A nanobody against a DUF3293 domain-containing protein

The surface this nanobody covers is made of two helical stretches and the loops beside them, where tryptophan rings and small residues lie next to polar and charged side chains. It belongs to a DUF3293 domain-containing protein from Comamonas thiooxydans. All structures and binding outcomes here are computed predictions rather than measurements.

Target sequence: MDCASFLTACNPRGQLLSDADNARRMQQLRQTLRVGAWIFSEGQGLDPQGLWPGEASVLIWGMDAPTARAWGEQWEQNAVLWCGADAIPQLLWLR

Starting nanobody: QVQLQESGGGLVQPGGSLRLSCAASGTTLSDSLTGWYRQAPGKERELVASITSSGRLYYAESVEGRFTISRDNVKNTLYLQMNSLKPEDTAMYYCRDLNTNSWGQGTQVTVSS

Modelled complex:
């Protein structure tokens, strides 16, 4: 409970997918987290310039930084946001 | 029900090699994010290596170049080939399916002269 990761399944490797494909990927991510009894909350990553409608995301509790990197690779992301016990967000680059 | 069973641990001299195996049932490893963790005495469990469902690999810096994770999809088995073993690799090694959040019981690796 001392750490968390902010992760999306949307737009793998930065390639824009349709809303339907992104919804399907997020549904798969949520189902995977439920099967593994991970504690998570819903969130959204926003484009500060307003060029994208934003990305559905999840905040996953209890995930250490190396594990968060591995999940980011599983869902083909370029980076994952991670927070330890100090509550200071760190951007973990995967590419 | 998910079951993960590790084997292949043992006592080995520095510089030696071991191959760990993790046989899985109740889950399909090729559909999962899976990996090997280890826990040395008095330390927290740490991720050593992982493989995604698509086959992308991760290694902890301390083992990169010496350890190789692989998966046999037909046998539903995860492997860790450990070469150039060092005393600091001494630990209990655990298989984990991160999708199901399941752990094996562990296999002991001891590197000592």
């Amino acid at each position: 409970m001392d750490c968390a990761s902010f992760l999306t399944a949307c737009n793998p490797r930065g390639q824009l997918l349709s809303d339907a494909d992104n919804a399907r990927r997020m549904q798969q991510l949520r189902q995977t987290l439920r099967v593994g009894a991970w504690i998570f909350s819903e969130g959204q990553g926003l484009d500060p310039q307003g060029l994208w409608p934003g990305e559905a995301s999840v905040l996953i509790w209890g995930m250490d930084a190396p594990t968060a990197r591995a999940w980011g690779e599983q869902w083909e992301q370029n980076a994952v946001l991670w927070c330890g016990a100090d509550a200071i967000p760190q951007l973990l680059w995967l590419r | 029900q998910v079951q993960l069973q590790e084997s292949g641990g043992g006592l080995v001299q520095p510089g030696g090699s071991l191959r760990l195996s993790c046989a899985a049932s109740g889950t399909t490893l090729s559909d999962s994010l899976t990996g090997w963790y280890r826990q040395a005495p008095g330390k927290e469990r740490e991720l050593v290596a992982s493989i995604t469902s698509s086959g992308r690999l991760y290694y902890a810096e301390s083992v990169e170049g010496r350890f190789t994770i692989s998966r046999d999809n037909v046998k539903n088995t995860l492997y860790l080939q450990m070469n150039s073993l060092k005393p600091e690799d001494t630990a209990m090694y655990y298989c984990r399916d991160l999708n199901t959040n399941s752990w094996g019981q562990g296999t002991q690796v001891t590197v000592s002269s």

Residues are numbered sequentially along each chain, without an antibody numbering scheme. The binder meets the target through all three of its CDR loops and through the framework, where its Tyr37 hydrogen-bonds to target Thr67 and its Leu47 rests on target Pro66. Each mutant carries one change and is compared with the baseline, the best design so far.

1. Binder Leu33, in CDR1, packs against the target's helical Ala70, Trp71 and Gln74. Is predicted binding preserved when Leu33 changes to Ile? No, it is greatly reduced, and the mutant has no reliable docked pose. Isoleucine is just as large and hydrophobic but branches nearer the backbone, which suggests that shape matters here.

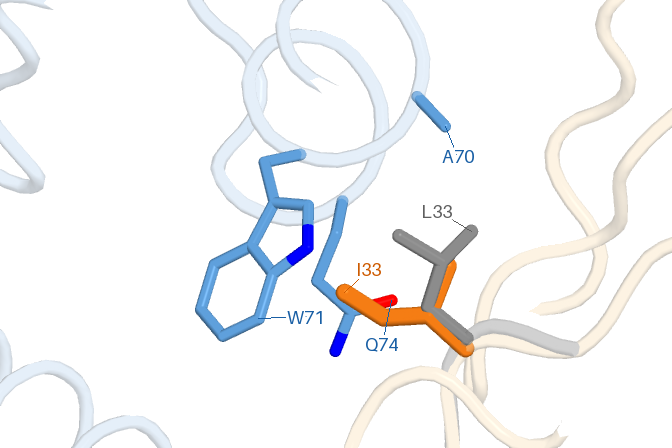
Leu33 to Ile beside target Ala70, Trp71 and Gln74, with the old side chain gray, the new one orange and the target's residues blue. Each close-up shows one of several predicted models, with close polar atoms joined by dashes; the text goes by what most predictions agree on, which may be fewer bonds.

2. What is the verdict on Leu33 to Trp, which brings a large ring to those same three target residues? Unfavorable: predicted binding is much weaker. No convincing complex emerges, perhaps because an indole needs more room than the helix leaves for leucine.

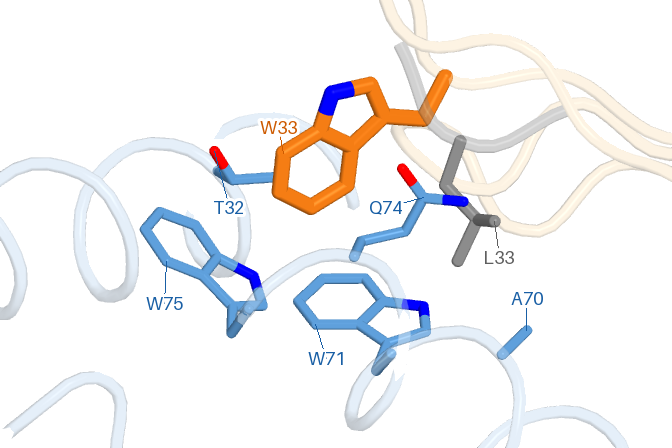
Leu33 to Trp, with target Thr32, Ala70, Trp71, Gln74 and Trp75.

3. Binder Thr52, in CDR2, lies against target Glu73 and Gln74. Is binding impaired by Thr52 to Arg? Yes, severely, in the prediction, and the binder's placement becomes uncertain. A positive charge might seem to suit the glutamate, but arginine may be too long for a spot that holds a compact threonine.

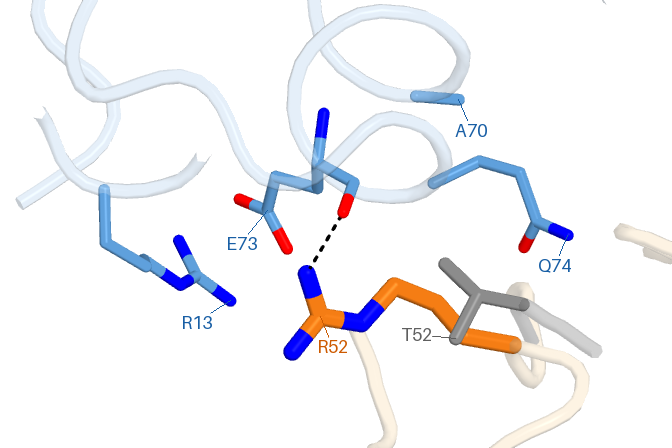
Thr52 to Arg, with target Arg13, Ala70, Glu73 and Gln74.

4. Binder Leu98, in CDR3, packs on target Trp71 and makes a backbone hydrogen bond with target Trp38. Could Leu98 to Met boost binding? No, predicted binding stays about level. Methionine keeps both interactions, so a flexible hydrophobic side chain of similar size appears to serve equally well. The baseline retains leucine.

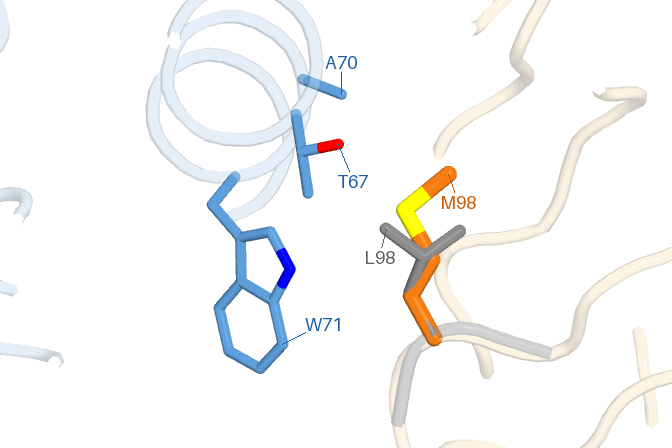
Leu98 to Met, with target Thr67, Ala70 and Trp71.

5. Binder Asn101, in CDR3, hydrogen-bonds to the backbone of target Gly36 and touches both that residue and Trp38. Suppose Asn101 changes to Asp: does the nanobody become a poorer binder? Yes, it is predicted to be far poorer, with no dependable pose. Aspartate keeps the shape but loses the amide's hydrogen-bond donor, and its charge is probably costly to bury beside a tryptophan.

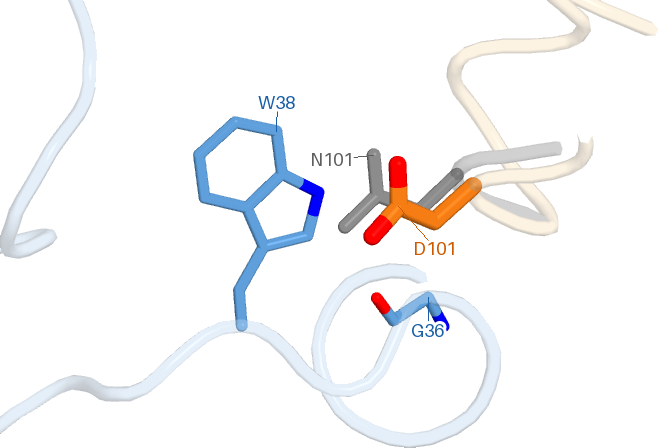
Asn101 to Asp, with target Gly36 and Trp38.

6. Binder Ser53, in CDR2, hydrogen-bonds to target Gln74 through both backbone and side chain. Would the Ser53 to Tyr mutant be preferred over the baseline? No, the baseline is predicted to bind far better, and the mutant cannot be placed with confidence. Tyrosine also has a hydroxyl, but probably holds it too far out to reproduce serine's close pairing.

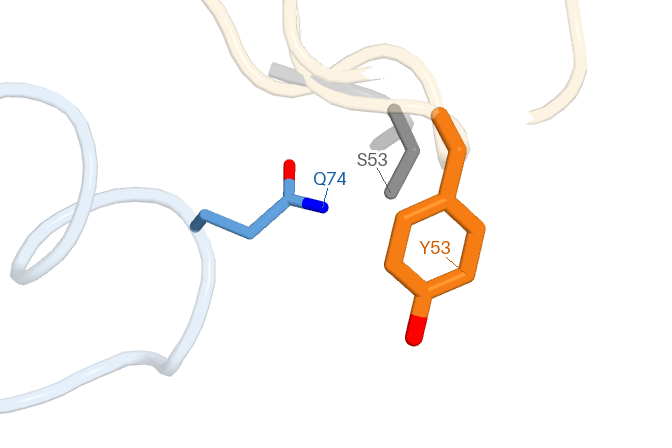
Ser53 to Tyr, with target Gln74.

7. Is predicted binding preserved with Leu33 to Tyr, at the binder's contact with target Ala70, Trp71 and Gln74? No, it falls sharply, and no trustworthy pose is found. As with tryptophan, a rigid ring seems a poor match for the space that leucine fills.

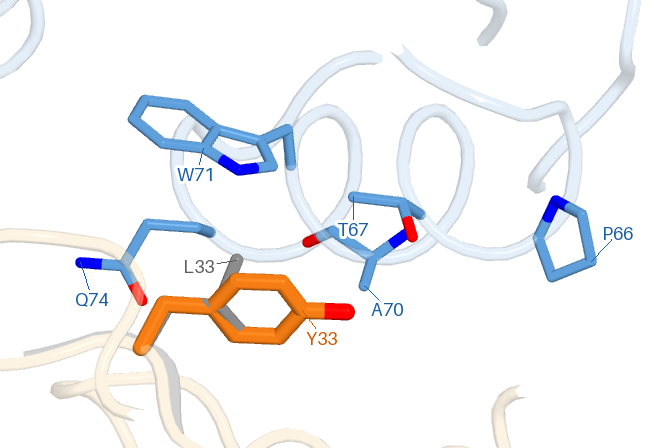
Leu33 to Tyr, laid onto the earlier design's pose, with target Pro66, Thr67, Ala70, Trp71 and Gln74.

8. What is the verdict on Asn101 to Ile, which replaces the binder's amide at target Gly36 and Trp38 with a hydrocarbon? Favorable: predicted binding is stronger. Ile101 packs on target Ala37 and Trp38 and forms a backbone-to-backbone hydrogen bond with Gly36.

The rest of CDR3 adjusts too. Binder Leu98 gives up its packing on target Trp71 and its backbone bond to Trp38, making a backbone bond to Trp71 instead. Binder Asn99 gains a backbone bond to Trp38, binder Thr100 settles against Gly36, and binder Arg96 leaves Trp38. The gain plausibly comes from a better nonpolar fit together with this rearrangement. Ile101 joins the baseline.

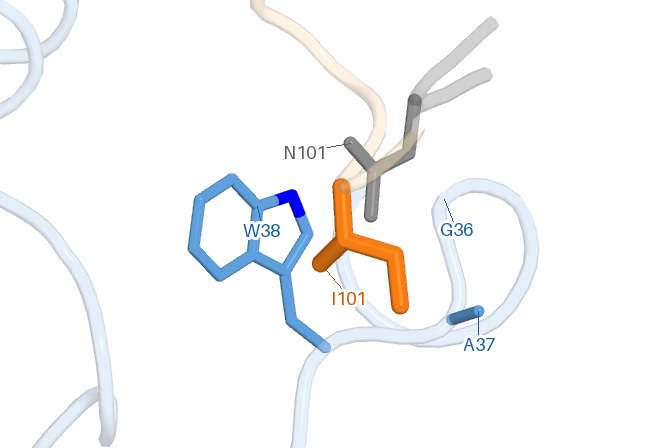
Asn101 to Ile, with target Gly36, Ala37 and Trp38.

9. Binder Ser32, in CDR1, has no lasting contact with the target. Is binding impaired by Ser32 to Ile? Not at all; predicted binding is enhanced. Ile32 makes no lasting contact either, so the contacts do not explain the gain, though an effect on the loop that presents Leu33 is conceivable. The baseline now carries both Ile32 and Ile101.

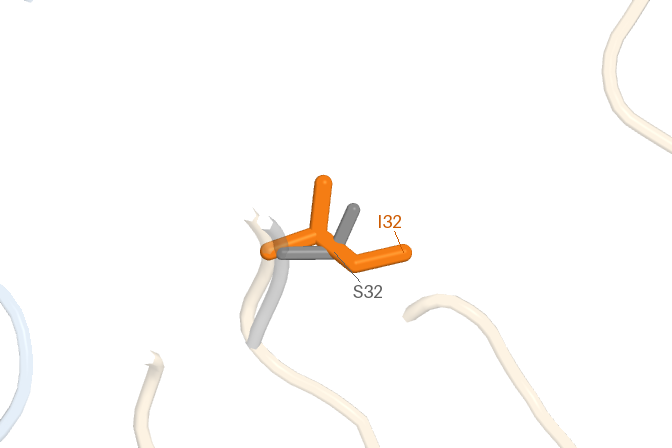
Ser32 to Ile, with no target residue close enough to be drawn.

10. In this baseline, binder Leu33 still sits on target Ala70, Trp71 and Gln74. Could Leu33 to Tyr boost binding now that its neighbor is isoleucine? No, predicted binding drops steeply, again without a credible pose. The same result in both backgrounds supports the idea that this site favors leucine's shape.

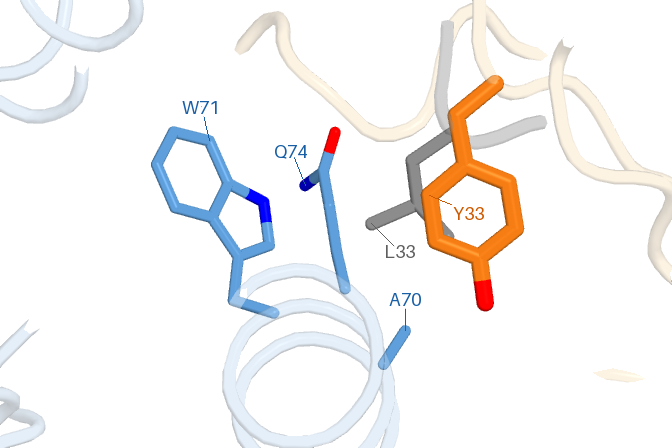
Leu33 to Tyr, with target Ala70, Trp71 and Gln74.

11. Binder Ile101 packs on target Ala37 and Trp38 and pairs its backbone with Gly36. Suppose Ile101 changes to Arg: is the result a poorer binder? Yes, a much poorer one by prediction. Arg101 keeps the backbone bond and the Trp38 contact but loses Ala37. A long, charged side chain seems unable to replace the compact nonpolar packing.

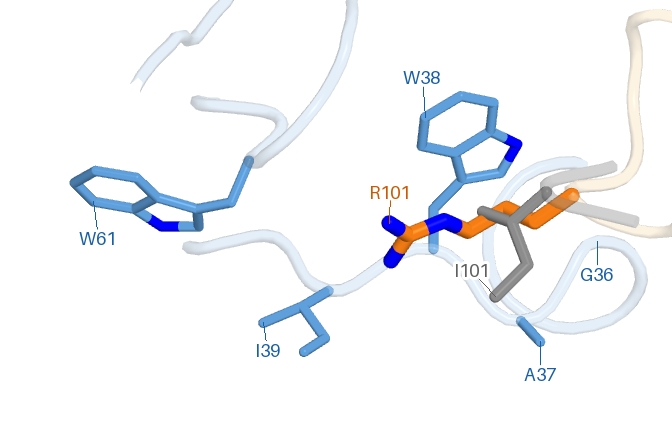
Ile101 to Arg, with target Gly36, Ala37, Trp38, Ile39 and Trp61.

12. Binder Thr100, in CDR3, rests on target Gly36. Would the Thr100 to Ile mutant be preferred for engaging the target? No, the baseline is predicted to bind better. Isoleucine touches the same glycine, so the contacts leave the loss unexplained. Threonine's smaller size or its hydroxyl may suit this position.

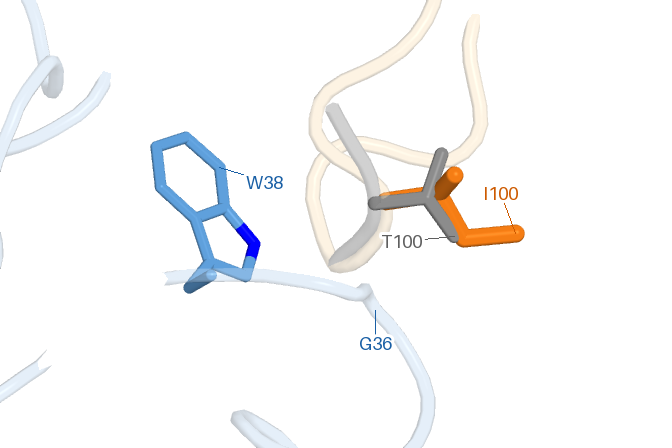
Thr100 to Ile, with target Gly36 and Trp38.

13. Binder Asn99 packs on target Thr32 and makes a backbone hydrogen bond with target Trp38. Is predicted binding preserved with Asn99 to Ser? No, it is reduced. The backbone bond survives, but the Thr32 contact disappears, probably because serine is too short to reach it.

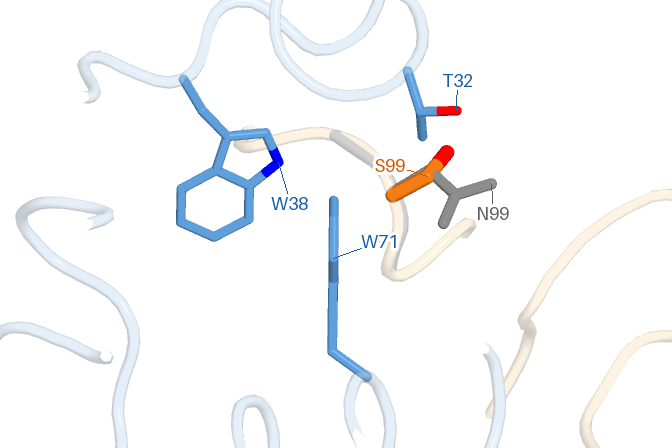
Asn99 to Ser, with target Thr32, Trp38 and Trp71.

14. What is the verdict on Thr100 to Tyr, at the binder's contact with target Gly36? Unfavorable: predicted binding is weaker. The tyrosine reaches target Val35 as well as Gly36, yet the extra contact brings no net benefit. Both replacements for threonine are larger and more hydrophobic, suggesting that a small polar residue fits better.

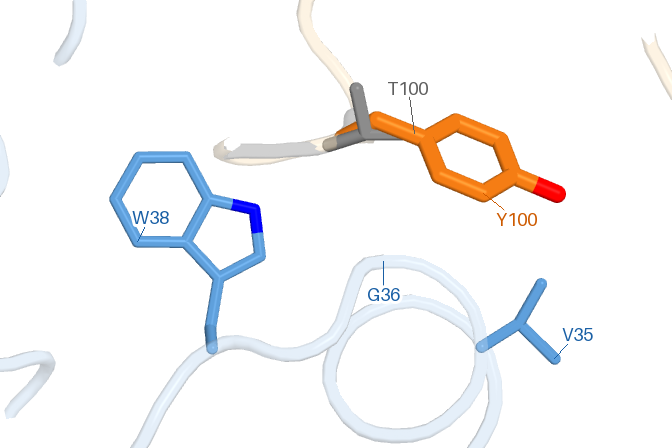
Thr100 to Tyr, with target Val35, Gly36 and Trp38.

15. Binder Arg56, in CDR2, forms a salt bridge with target Glu73 but also lies near the positive target Arg13. Is binding impaired by Arg56 to Asp? No, it is predicted to be essentially preserved. Aspartate loses both the bridge and the like-charge pairing with Arg13, and brings its own negative charge near Glu73. These effects may offset each other, or water may screen them. Arg56 stays in the baseline.

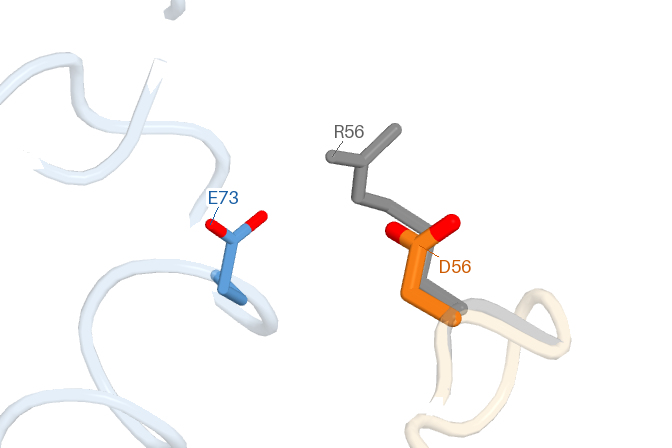
Arg56 to Asp, with target Glu73.

16. Binder Thr52 still packs on target Glu73 and Gln74. Could Thr52 to Arg boost binding with Ile32 and Ile101 in place? No, it reduces predicted binding, though less drastically than before. Arg52 forms a salt bridge with Glu73 and packs on it and on target Ala70, while binder Asn99 gains packing on target Trp71 and a hydrogen bond to Gln74. However, Gln74 loses its packing with binder residues 33 and 52 and its hydrogen bonds with binder Ser53. The long side chain seems to disrupt more than its charge repays.

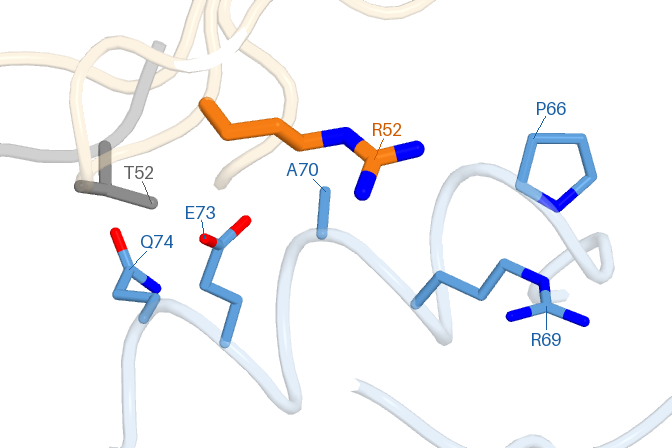
Thr52 to Arg, with target Pro66, Arg69, Ala70, Glu73 and Gln74.

17. Suppose Ile101 changes to Tyr, placing a ring where the binder meets target Gly36, Ala37 and Trp38. Does it become a poorer binder? Yes, it is predicted to be far poorer. Tyr101 keeps only the Trp38 contact. Elsewhere, binder Asn99 gains packing on target Trp71, while binder Tyr37 loses a hydrogen bond that it makes to target Asp64 in the baseline. The ring probably pushes CDR3 out of its close fit.

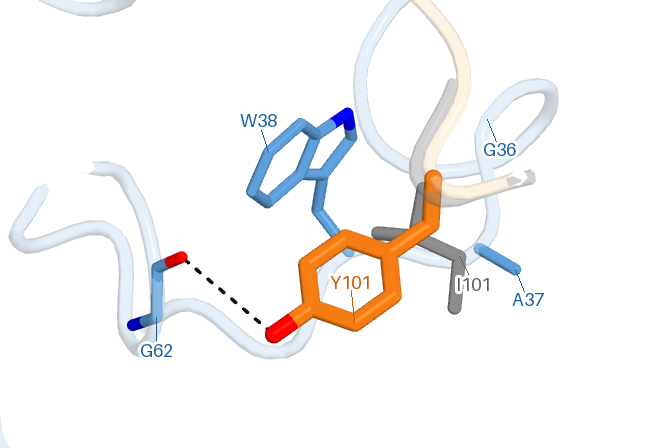
Ile101 to Tyr, with target Gly36, Ala37, Trp38 and Gly62.

18. Would Ile101 to Trp be preferred over the baseline for engaging target Gly36, Ala37 and Trp38? No, the baseline is expected to bind much better, and the mutant's position on the target is unresolved. The indole is likely too bulky to sit against this short stretch of loop.

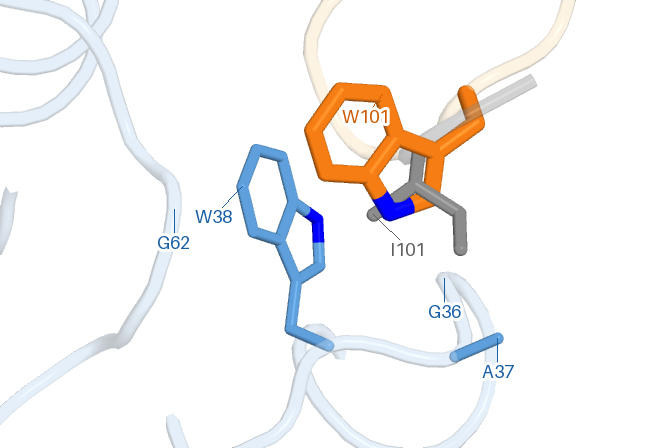
Ile101 to Trp, with target Gly36, Ala37, Trp38 and Gly62.

19. Is predicted binding preserved with Ile101 to Phe, which keeps a purely nonpolar side chain at target Gly36, Ala37 and Trp38? No, it is greatly reduced. Like tyrosine, phenylalanine touches Trp38 but loses the Ala37 packing and the backbone bond to Gly36. Since it lacks the hydroxyl, the ring itself is the likely problem.

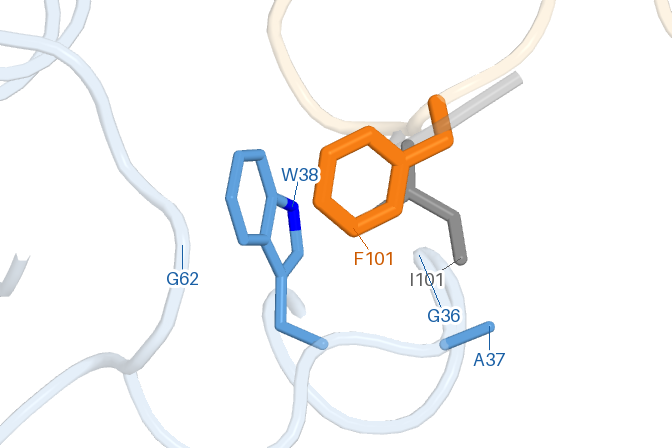
Ile101 to Phe, with target Gly36, Ala37, Trp38 and Gly62.

The best design overall carries Ser32 to Ile and Asn101 to Ile. It is predicted to bind far better than the starting nanobody, with moderate confidence in the modelled interface.

Final nanobody: QVQLQESGGGLVQPGGSLRLSCAASGTTLSDILTGWYRQAPGKERELVASITSSGRLYYAESVEGRFTISRDNVKNTLYLQMNSLKPEDTAMYYCRDLNTISWGQGTQVTVSS

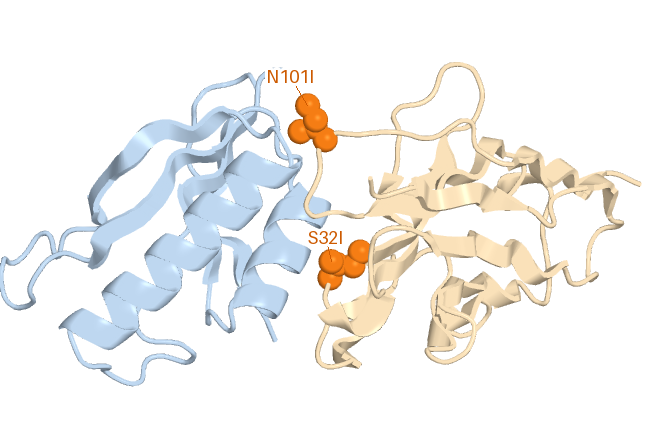
The whole final complex, with the target pale blue, the binder pale orange and the side chains that differ from the start as orange spheres.

On the target helix bearing Ala70, Trp71, Glu73 and Gln74, the predictions favor leucine at binder position 33, a compact threonine at 52 and serine at 53, all of which meet Gln74. They disfavor rings or isoleucine at 33, tyrosine at 53, and arginine at 52 even when it gains a salt bridge. Binder position 56 accepts either arginine or aspartate. The framework's Tyr37 and Leu47 contact target Asp64, Thr67 and Pro66 between them, but no mutant tests their importance.

Along target Gly36, Ala37 and Trp38, the predictions favor backbone hydrogen bonds from CDR3 and a compact, branched hydrophobic residue at binder position 101, with charges and aromatic rings to be avoided there. They prefer threonine to larger residues at binder position 100, and at 99 an asparagine that reaches target Thr32. Methionine matches leucine at 98 in the starting design, and isoleucine is favored at binder position 32 despite having no steady contact. Across this surface, the predictions reward a close fit over added bulk.